A binder to this site on glutaredoxin from Cystobacterineae faces a chemically mixed surface, where helices bearing charged side chains flank a glycine-rich loop and strands with exposed aromatic rings. Covering such a surface strips water from polar groups, a cost that new interactions have to repay.

The target sequence is: MKPVKIYTTTYCGYCVRAKDLLTRKGVKYEELDVTGNDDMREKLVEMSGGQRTVPQIWIGDTHVGGYSDLARLETEGRLDPLLA

The starting antibody Fv is: VH: QLQLQESGPGLVKPSETLTLTCTVSGGSISISNARLVWIRQPPGKGLEWIGHIWDSTMIYYNPSLKSRVTVSVDTSKNQFSLKLNSVAATDTALYYCARRDVKRGGRAREIWGQGTLVTVSS VL: QSALTQPASVSGSPGQSITISCTGTSSDPEKDYYVSWYQQHPGKAPELMIYKDSKRPSGVSDRFSGSKSGNTASLTISGLQAEDEADYYCSVGASGNTRVFGGGTKLTVL

Predicted starting complex, target first:
Amino acid sequence: MKPVKIYTTTYCGYCVRAKDLLTRKGVKYEELDVTGNDDMREKLVEMSGGQRTVPQIWIGDTHVGGYSDLARLETEGRLDPLLA
Amino acid sequence: QLQLQESGPGLVKPSETLTLTCTVSGGSISISNARLVWIRQPPGKGLEWIGHIWDSTMIYYNPSLKSRVTVSVDTSKNQFSLKLNSVAATDTALYYCARRDVKRGGRAREIWGQGTLVTVSS
Amino acid sequence: QSALTQPASVSGSPGQSITISCTGTSSDPEKDYYVSWYQQHPGKAPELMIYKDSKRPSGVSDRFSGSKSGNTASLTISGLQAEDEADYYCSVGASGNTRVFGGGTKLTVL
Repeated sequence: MKPVKIYTTTYCGYCVRAKDLLTRKGVKYEELDVTGNDDMREKLVEMSGGQRTVPQIWIGDTHVGGYSDLARLETEGRLDPLLA
Repeated sequence: QLQLQESGPGLVKPSETLTLTCTVSGGSISISNARLVWIRQPPGKGLEWIGHIWDSTMIYYNPSLKSRVTVSVDTSKNQFSLKLNSVAATDTALYYCARRDVKRGGRAREIWGQGTLVTVSS
Repeated sequence: QSALTQPASVSGSPGQSITISCTGTSSDPEKDYYVSWYQQHPGKAPELMIYKDSKRPSGVSDRFSGSKSGNTASLTISGLQAEDEADYYCSVGASGNTRVFGGGTKLTVL
């Protein structure tokens, strides 16, 4: 299983939804909470290609994006191959 | 001063492979939190992002080119490269390399090369 | 992949203000991409003028300002000068850590 990282903040509805999806699929993930960490937040912006929002999700070296991207991959049956 | 310079052939035949190299001078390519970028511009047309390398490790490509393109880094030579397979006339363009540094506080600096024209012709 | 729409051309007289629009920065309510703006003089490489929607790199005149509201970003140039005549491109991120440029706007100073 490839490592899964999710960057989040406190009080983030899409972050909760993304974690719920991963948990329902039995996927272990590393959560990186960037609440109040301006340097990490700025790094995340550039690392994600300019996105201001959380969550941001990586599976291995693949940048999945946020919750809607993760959900689309699952609906399309493309999430399990990325995890393998 | 940090500078970038593209190098490679000016003329490539159809179906061959285009290889371009960007040499970084006045600073190290190995700086963390940097994005190394390839962009092209067909004559008289707009800019097209080809791909980039984040932090010398994570590589991302334009979906329209992904099947033909490879970007790589050679830190020992302070260079990064573009390889585009199976070129056609539509790949004729001015090719730029660029570097975006992220400084503390989220300030950004971008340095672009001068560009190198590649013509795909028989 | 989202397309960024810019007017093909805009014009203004010296001393006036002009605005260049960039539409299509995101239609997804979950996503909010920072916008960058580039200036390109003929025969030269593009130069970053605005990043993070509204920030100026060191050395860029405060006559250049950026903003974003909803799906549209704007570059405003005040006190228009002859040397501002150039092509202007907006750029945003897109899905899969990819990037998109607008089609470009030619600014003519009359």

All structures and binding effects described here are computed estimates that only experiments could confirm. Residues are numbered sequentially along each chain, not by an antibody scheme, and binder residues are marked heavy or light. Each trial is compared with the parent sequence, the best design up to that point.

## Trial 1: heavy N33I and light G96A

With heavy N33I and light G96A together, computed binding goes down sharply. In the parent sequence, heavy Asn33 in CDR-H1 only grazes target Lys43, as light Gly96 in CDR-L3 does target His63. The variant has no reliable bound structure, and these slight contacts do not reveal which mutation is responsible.

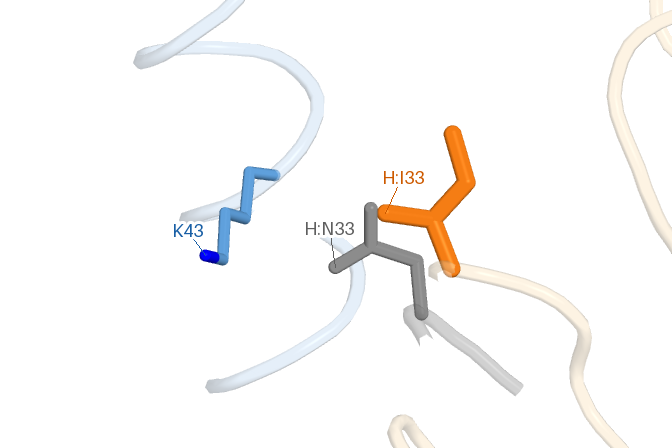
Heavy N33I is shown near target Lys43, with the old side chain gray, the new one orange and the target blue. Here and below, any dashes link polar atoms that lie close in one sampled model; the text counts only contacts that most of the models share.

## Trial 2: heavy R100P

Heavy R100P sends computed binding far down. Heavy Arg100 in CDR-H3 lies against Glu46, on a target helix, and forms a salt bridge with it. Proline removes the charge and restricts the loop backbone, either of which could explain why no convincing complex emerges.

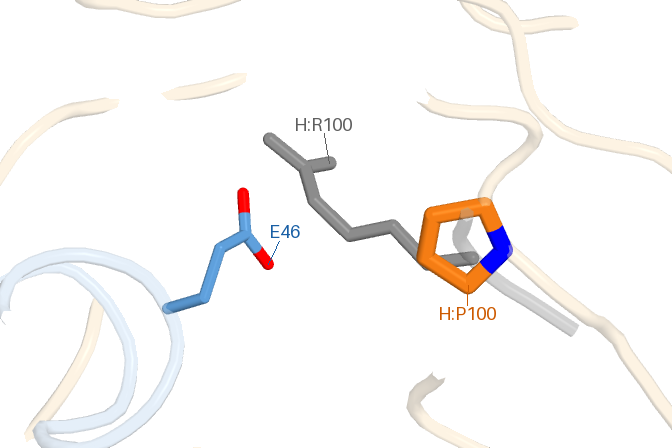
Heavy R100P is shown beside target Glu46.

## Trial 3: heavy R35G

After heavy R35G, computed binding drops steeply. Heavy Arg35 in CDR-H1 pairs with the carboxylate of target Glu46 and hydrogen-bonds to its backbone. Glycine has no side chain for either role, and the variant's placement is uncertain, suggesting that heavy Arg100 alone cannot secure this glutamate.

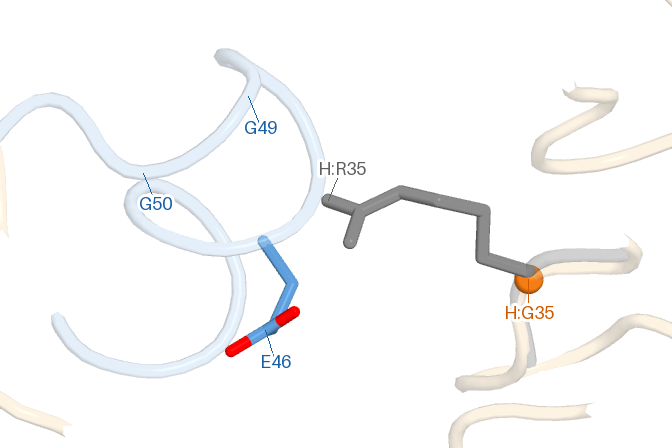
Heavy R35G is shown with target Glu46, Gly49 and Gly50.

## Trial 4: heavy V102L

Heavy V102L makes computed binding go up. Valine at this CDR-H3 position rests against target Glu46, whereas the longer leucine also reaches target Lys43, about a helical turn away. Covering the hydrocarbon parts of these charged side chains may outweigh the accompanying loss of a salt bridge between heavy Arg104 and target Asp39. The mutation joins the parent sequence.

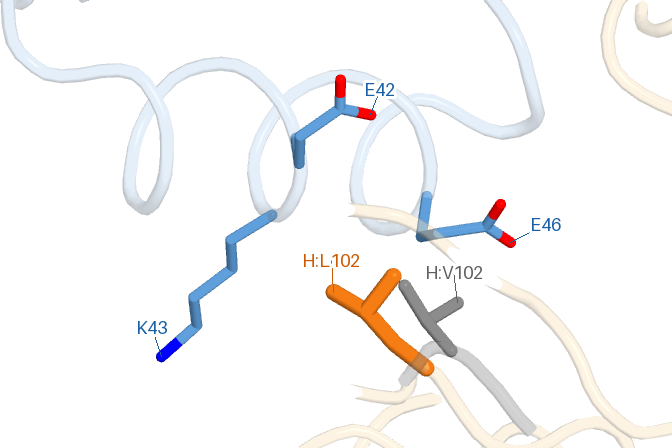
Heavy V102L is shown with target Glu42, Lys43 and Glu46.

## Trial 5: light N97M

With light N97M, computed binding falls a long way. Light Asn97 in CDR-L3 hydrogen-bonds to the target's Met47 backbone and His63, while fitting against Ser48 and His63. Methionine is longer and lacks the amide, which probably explains the absence of a well-defined complex.

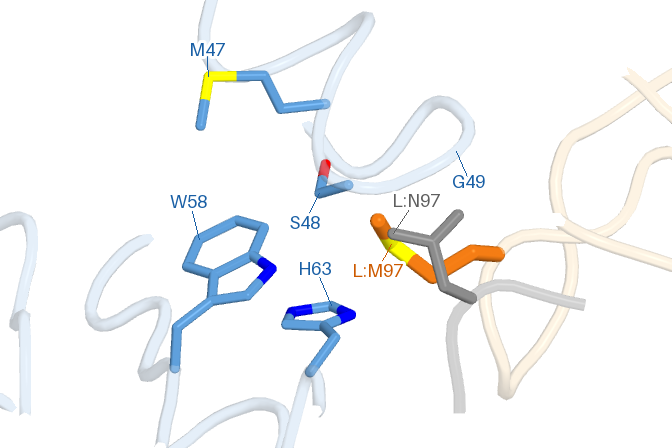
Light N97M is shown among target Met47, Ser48 and His63.

## Trial 6: light K31Y

Light K31Y takes computed binding down sharply. Light Lys31 in CDR-L1 forms a salt bridge with target Asp69, although it also lies near the positive target Arg72. Tyrosine yields no dependable structure, so any relief of repulsion seems to count for less than the lost charge pair or the added bulk.

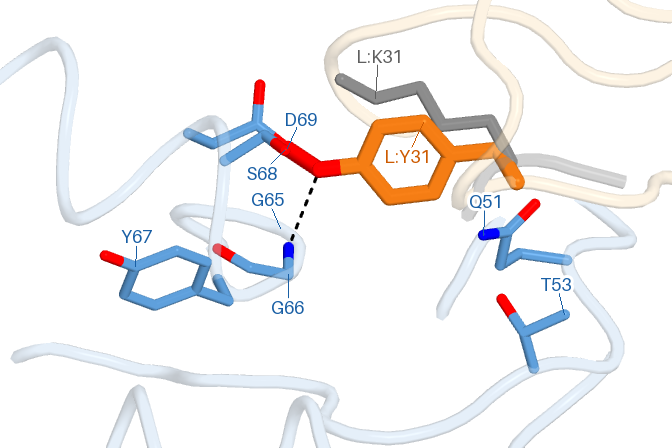
Light K31Y is shown near target Gln51, Thr53, Ser68 and Asp69.

## Trial 7: light N97Q

For light N97Q, computed binding goes far down. Glutamine keeps the amide with which light Asn97 bonds to the target's Met47 backbone and His63, yet the binding mode becomes uncertain. The extra methylene plausibly carries that amide out of position, making reach as important as polarity.

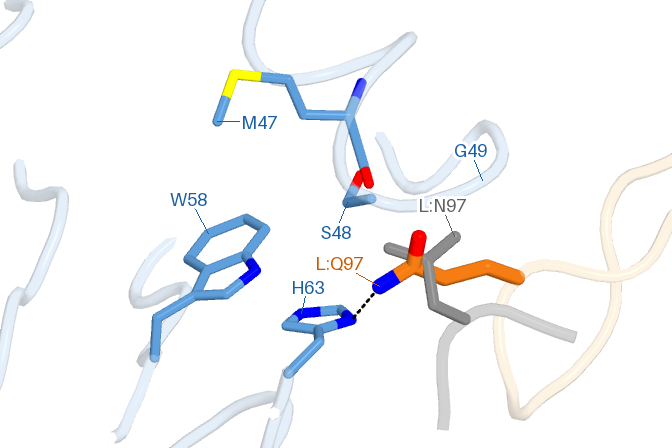
Light N97Q is shown among target Met47, Ser48 and His63.

## Trial 8: heavy Y60G

Heavy Y60G brings a large drop in computed binding. Heavy Tyr60 in CDR-H2 hydrogen-bonds to the target's Trp58 and Asp61 backbone and leans on its His63. Glycine gives no reliable complex, probably because this strand region needs the ring and hydroxyl that it removes.

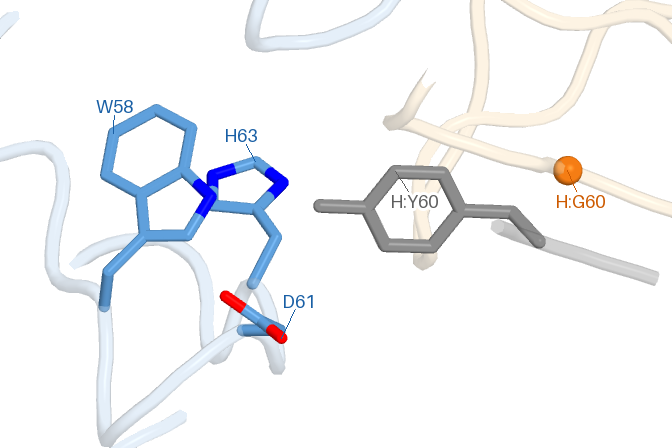
Heavy Y60G is shown with target Trp58, Asp61 and His63.

## Trial 9: light Y33H and light N97I

When light Y33H and light N97I are combined, computed binding goes down steeply. Light Tyr33 in CDR-L1 touches and hydrogen-bonds to target Gln51, while light Asn97 links target Met47 and His63. The new contacts cannot be assigned with confidence. Losing the asparagine could be enough, given the earlier trials, but the histidine's effect is not isolated.

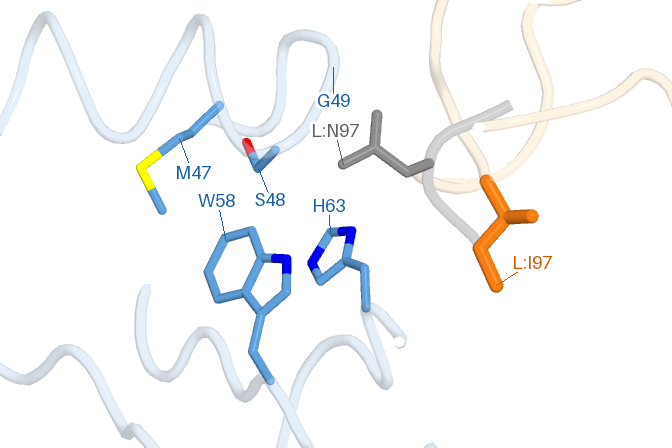
Light N97I is laid onto the parent structure near target Met47, Ser48 and His63.

## Trial 10: light R99D

Light R99D drives computed binding far down. Light Arg99 in CDR-L3 hydrogen-bonds to the backbone of Gly49 in the target's glycine-rich loop. Aspartate is short, negative and unable to donate to a backbone carbonyl, which may be why the variant finds no clear placement.

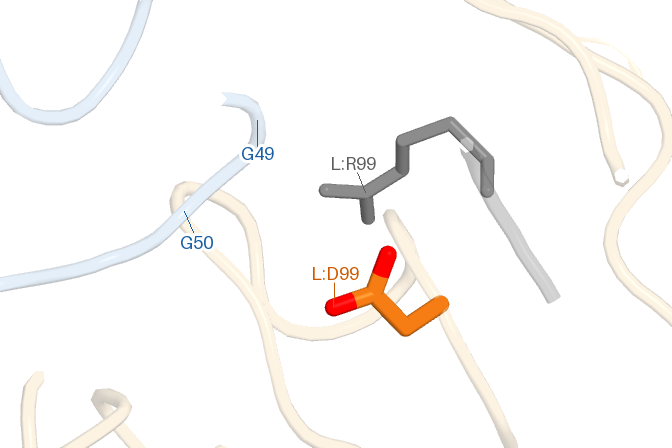
Light R99D is shown beside target Gly49 and Gly50.

## Trial 11: light K52H

Light K52H leaves computed binding about unchanged. Light Lys52 in CDR-L2 forms a salt bridge with target Glu42, whereas histidine sits against target Val45 and hydrogen-bonds to Glu46 on the same helix. The exchange appears roughly even, and the parent sequence keeps lysine.

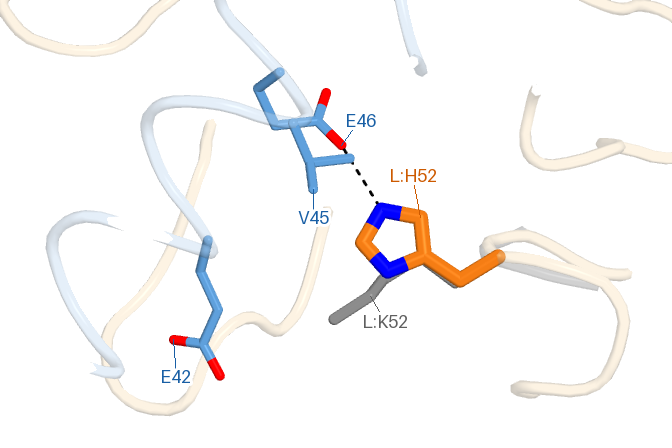
Light K52H is shown with target Glu42, Val45 and Glu46.

## Trial 12: heavy M58F and light Y33V

With heavy M58F and light Y33V, computed binding holds roughly level. In CDR-H2, heavy Phe58 presses against target Trp58 and Asp61, which methionine only brushes. Light Val33 loses the tyrosine's hydrogen bond and most of its contact with target Gln51, while the light Gly93 backbone gains a bond to that residue. Gains and losses may cancel, and neither mutation is carried forward.

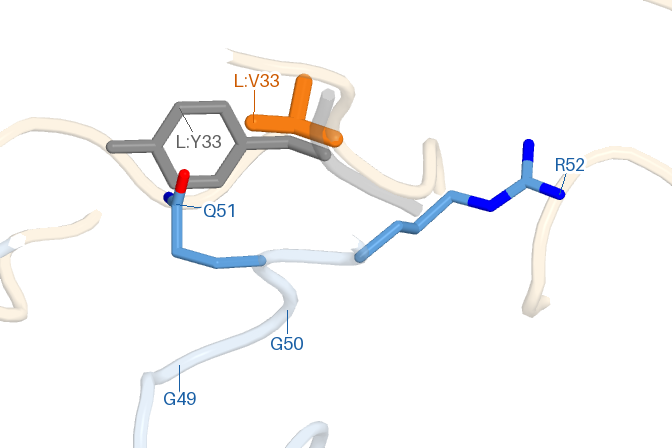
Light Y33V is shown with target Gly50, Gln51 and Arg52.

## Trial 13: light Y33L

Light Y33L moves computed binding up. Leucine gives up the tyrosine's hydrogen bond to target Gln51 but, unlike valine, stays packed against it. Hydrogen bonds appear from the light Ala94 backbone to target Gln51, light Ser95 to target Asp69, and the light Asn97 backbone to target His63, while the light Glu30 backbone loses its bond to target Thr53. A medium-sized side chain may let CDR-L3 settle closer. The mutation enters the parent sequence.

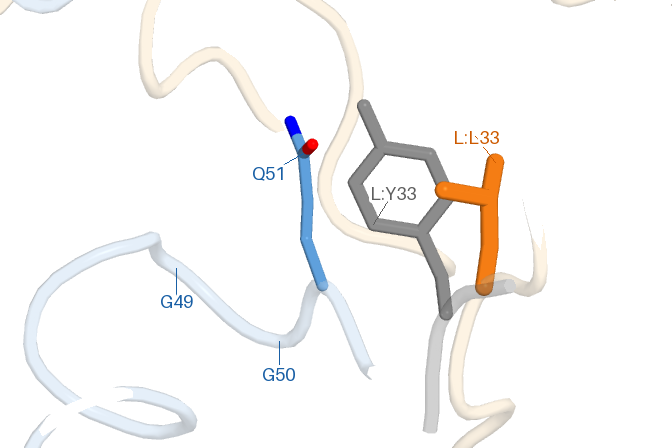
Light Y33L is shown with target Gly49, Gly50 and Gln51.

## Trial 14: light E30M

After light E30M, computed binding goes down sharply. Light Glu30 in CDR-L1 nestles against the target's Tyr14, Gly66 and Tyr67, hydrogen-bonding to its Tyr67 and Ser68 backbone and Ser68 side chain. A carboxylate suits the exposed backbone amides at the start of a helix. Methionine offers similar length without that chemistry, a likely reason the complex becomes ill-defined.

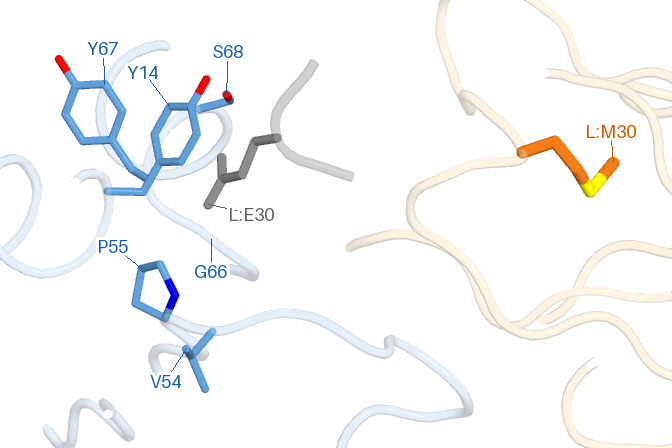
Light E30M is laid onto the parent structure near target Tyr14, Gly66, Tyr67 and Ser68.

## Trial 15: light G93L

Light G93L pulls computed binding far down. Light Gly93 in CDR-L3 makes only glancing contact with target Gly49 and Gln51, and the leucine variant cannot be placed reliably. There may be no room for a large side chain, or the loop may need glycine's backbone freedom.

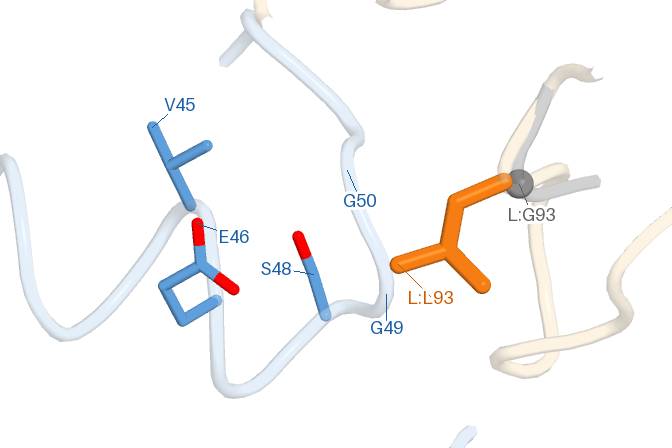
Light G93L is laid onto the parent structure near target Ser48, Gly49 and Gly50.

## Trial 16: light K31D

With light K31D, computed binding falls steeply. Aspartate would put a negative charge where light Lys31 pairs with target Asp69, and no trustworthy complex results. Since neutral tyrosine also fares badly, the lost salt bridge is the simplest shared explanation.

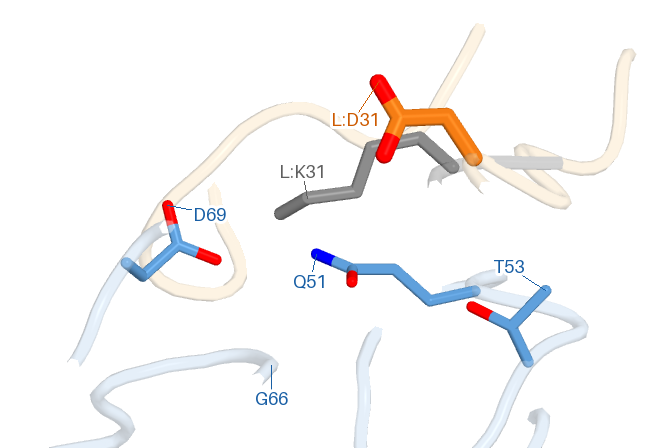
Light K31D is laid onto the parent structure near target Gln51, Thr53, Gly66 and Asp69.

## Trial 17: heavy M58L and light T98R

When heavy M58L is paired with light T98R, computed binding goes up. Heavy Leu58 rests on target Asp61, whereas methionine in the current parent sequence lies against target Trp58. Neither threonine nor arginine at light position 98 contacts the target consistently.

Elsewhere, heavy Tyr60 gains a hydrogen bond to the target's Asp61 backbone, and light Ser95 and the light Gly93 backbone bond to target Gln51. Light Asp53 loses its salt bridge to target Arg52, and light Asn97 its packing against target His63. The benefit may reflect a small shift across the interface and cannot be assigned to either mutation. Both are carried forward.

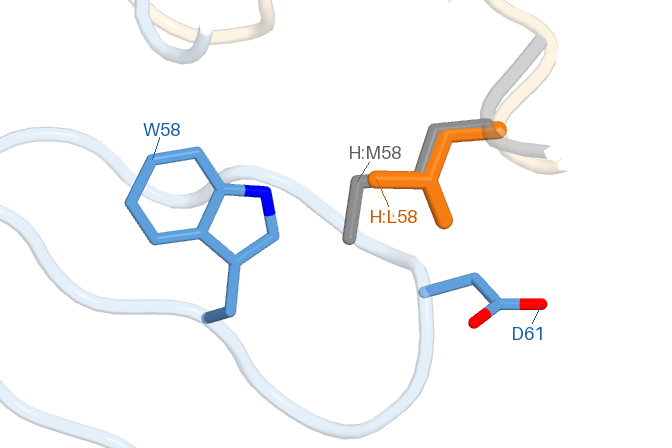
Heavy M58L is shown beside target Trp58 and Asp61.

## Trial 18: light N97V

Light N97V sends computed binding down sharply. Valine cannot reproduce the side-chain hydrogen bonds from light Asn97 to the target's Met47 backbone and His63, and the bound arrangement is again uncertain. Every replacement tried here is consistent with a need for a short, precisely placed amide.

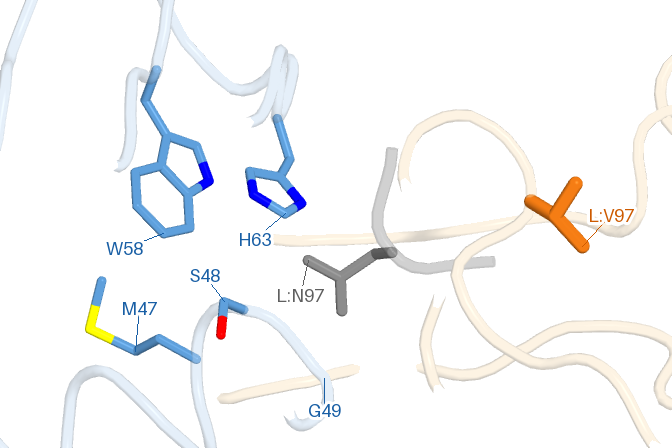
Light N97V is laid onto the parent structure near target Met47, Ser48 and His63.

## The resulting design

The best design of the series carries heavy M58L and V102L with light Y33L and T98R. Its computed binding is far above that of the start, and its interface is predicted with confidence.

Its sequence is: VH: QLQLQESGPGLVKPSETLTLTCTVSGGSISISNARLVWIRQPPGKGLEWIGHIWDSTLIYYNPSLKSRVTVSVDTSKNQFSLKLNSVAATDTALYYCARRDLKRGGRAREIWGQGTLVTVSS VL: QSALTQPASVSGSPGQSITISCTGTSSDPEKDLYVSWYQQHPGKAPELMIYKDSKRPSGVSDRFSGSKSGNTASLTISGLQAEDEADYYCSVGASGNRRVFGGGTKLTVL

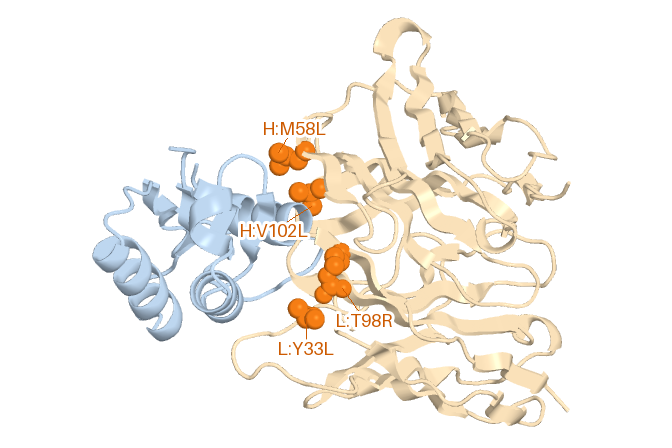
The whole complex is shown with the target pale blue, the binder pale orange and the side chains that differ from the start as orange spheres.

Against this target, the predictions favor a set of closely matched polar anchors. Arginines at heavy 35 and 100 pair with target Glu46, light Glu30 meets the backbone at target Tyr67 and Ser68, and light Lys31 pairs with target Asp69. Light Asn97 and heavy Tyr60 supply a short amide and a hydroxyl-bearing ring around target His63, while light Arg99 donates to the target's Gly49 backbone. Heavy Trp54 covers target Glu46 and Met47, and light Asp32 and Tyr34 hold the loop around target Arg52, although no trial tests these residues.

Around the anchors, the predictions favor leucine at heavy 102 against target Lys43 and Glu46, and at light 33 against target Gln51. Leucine at heavy 58 is supported only in combination with light Arg98. The changes to avoid are removing or reversing the anchoring charges, stripping heavy Tyr60 of its side chain, adding bulk at light Gly93, and replacing light Asn97, even with glutamine.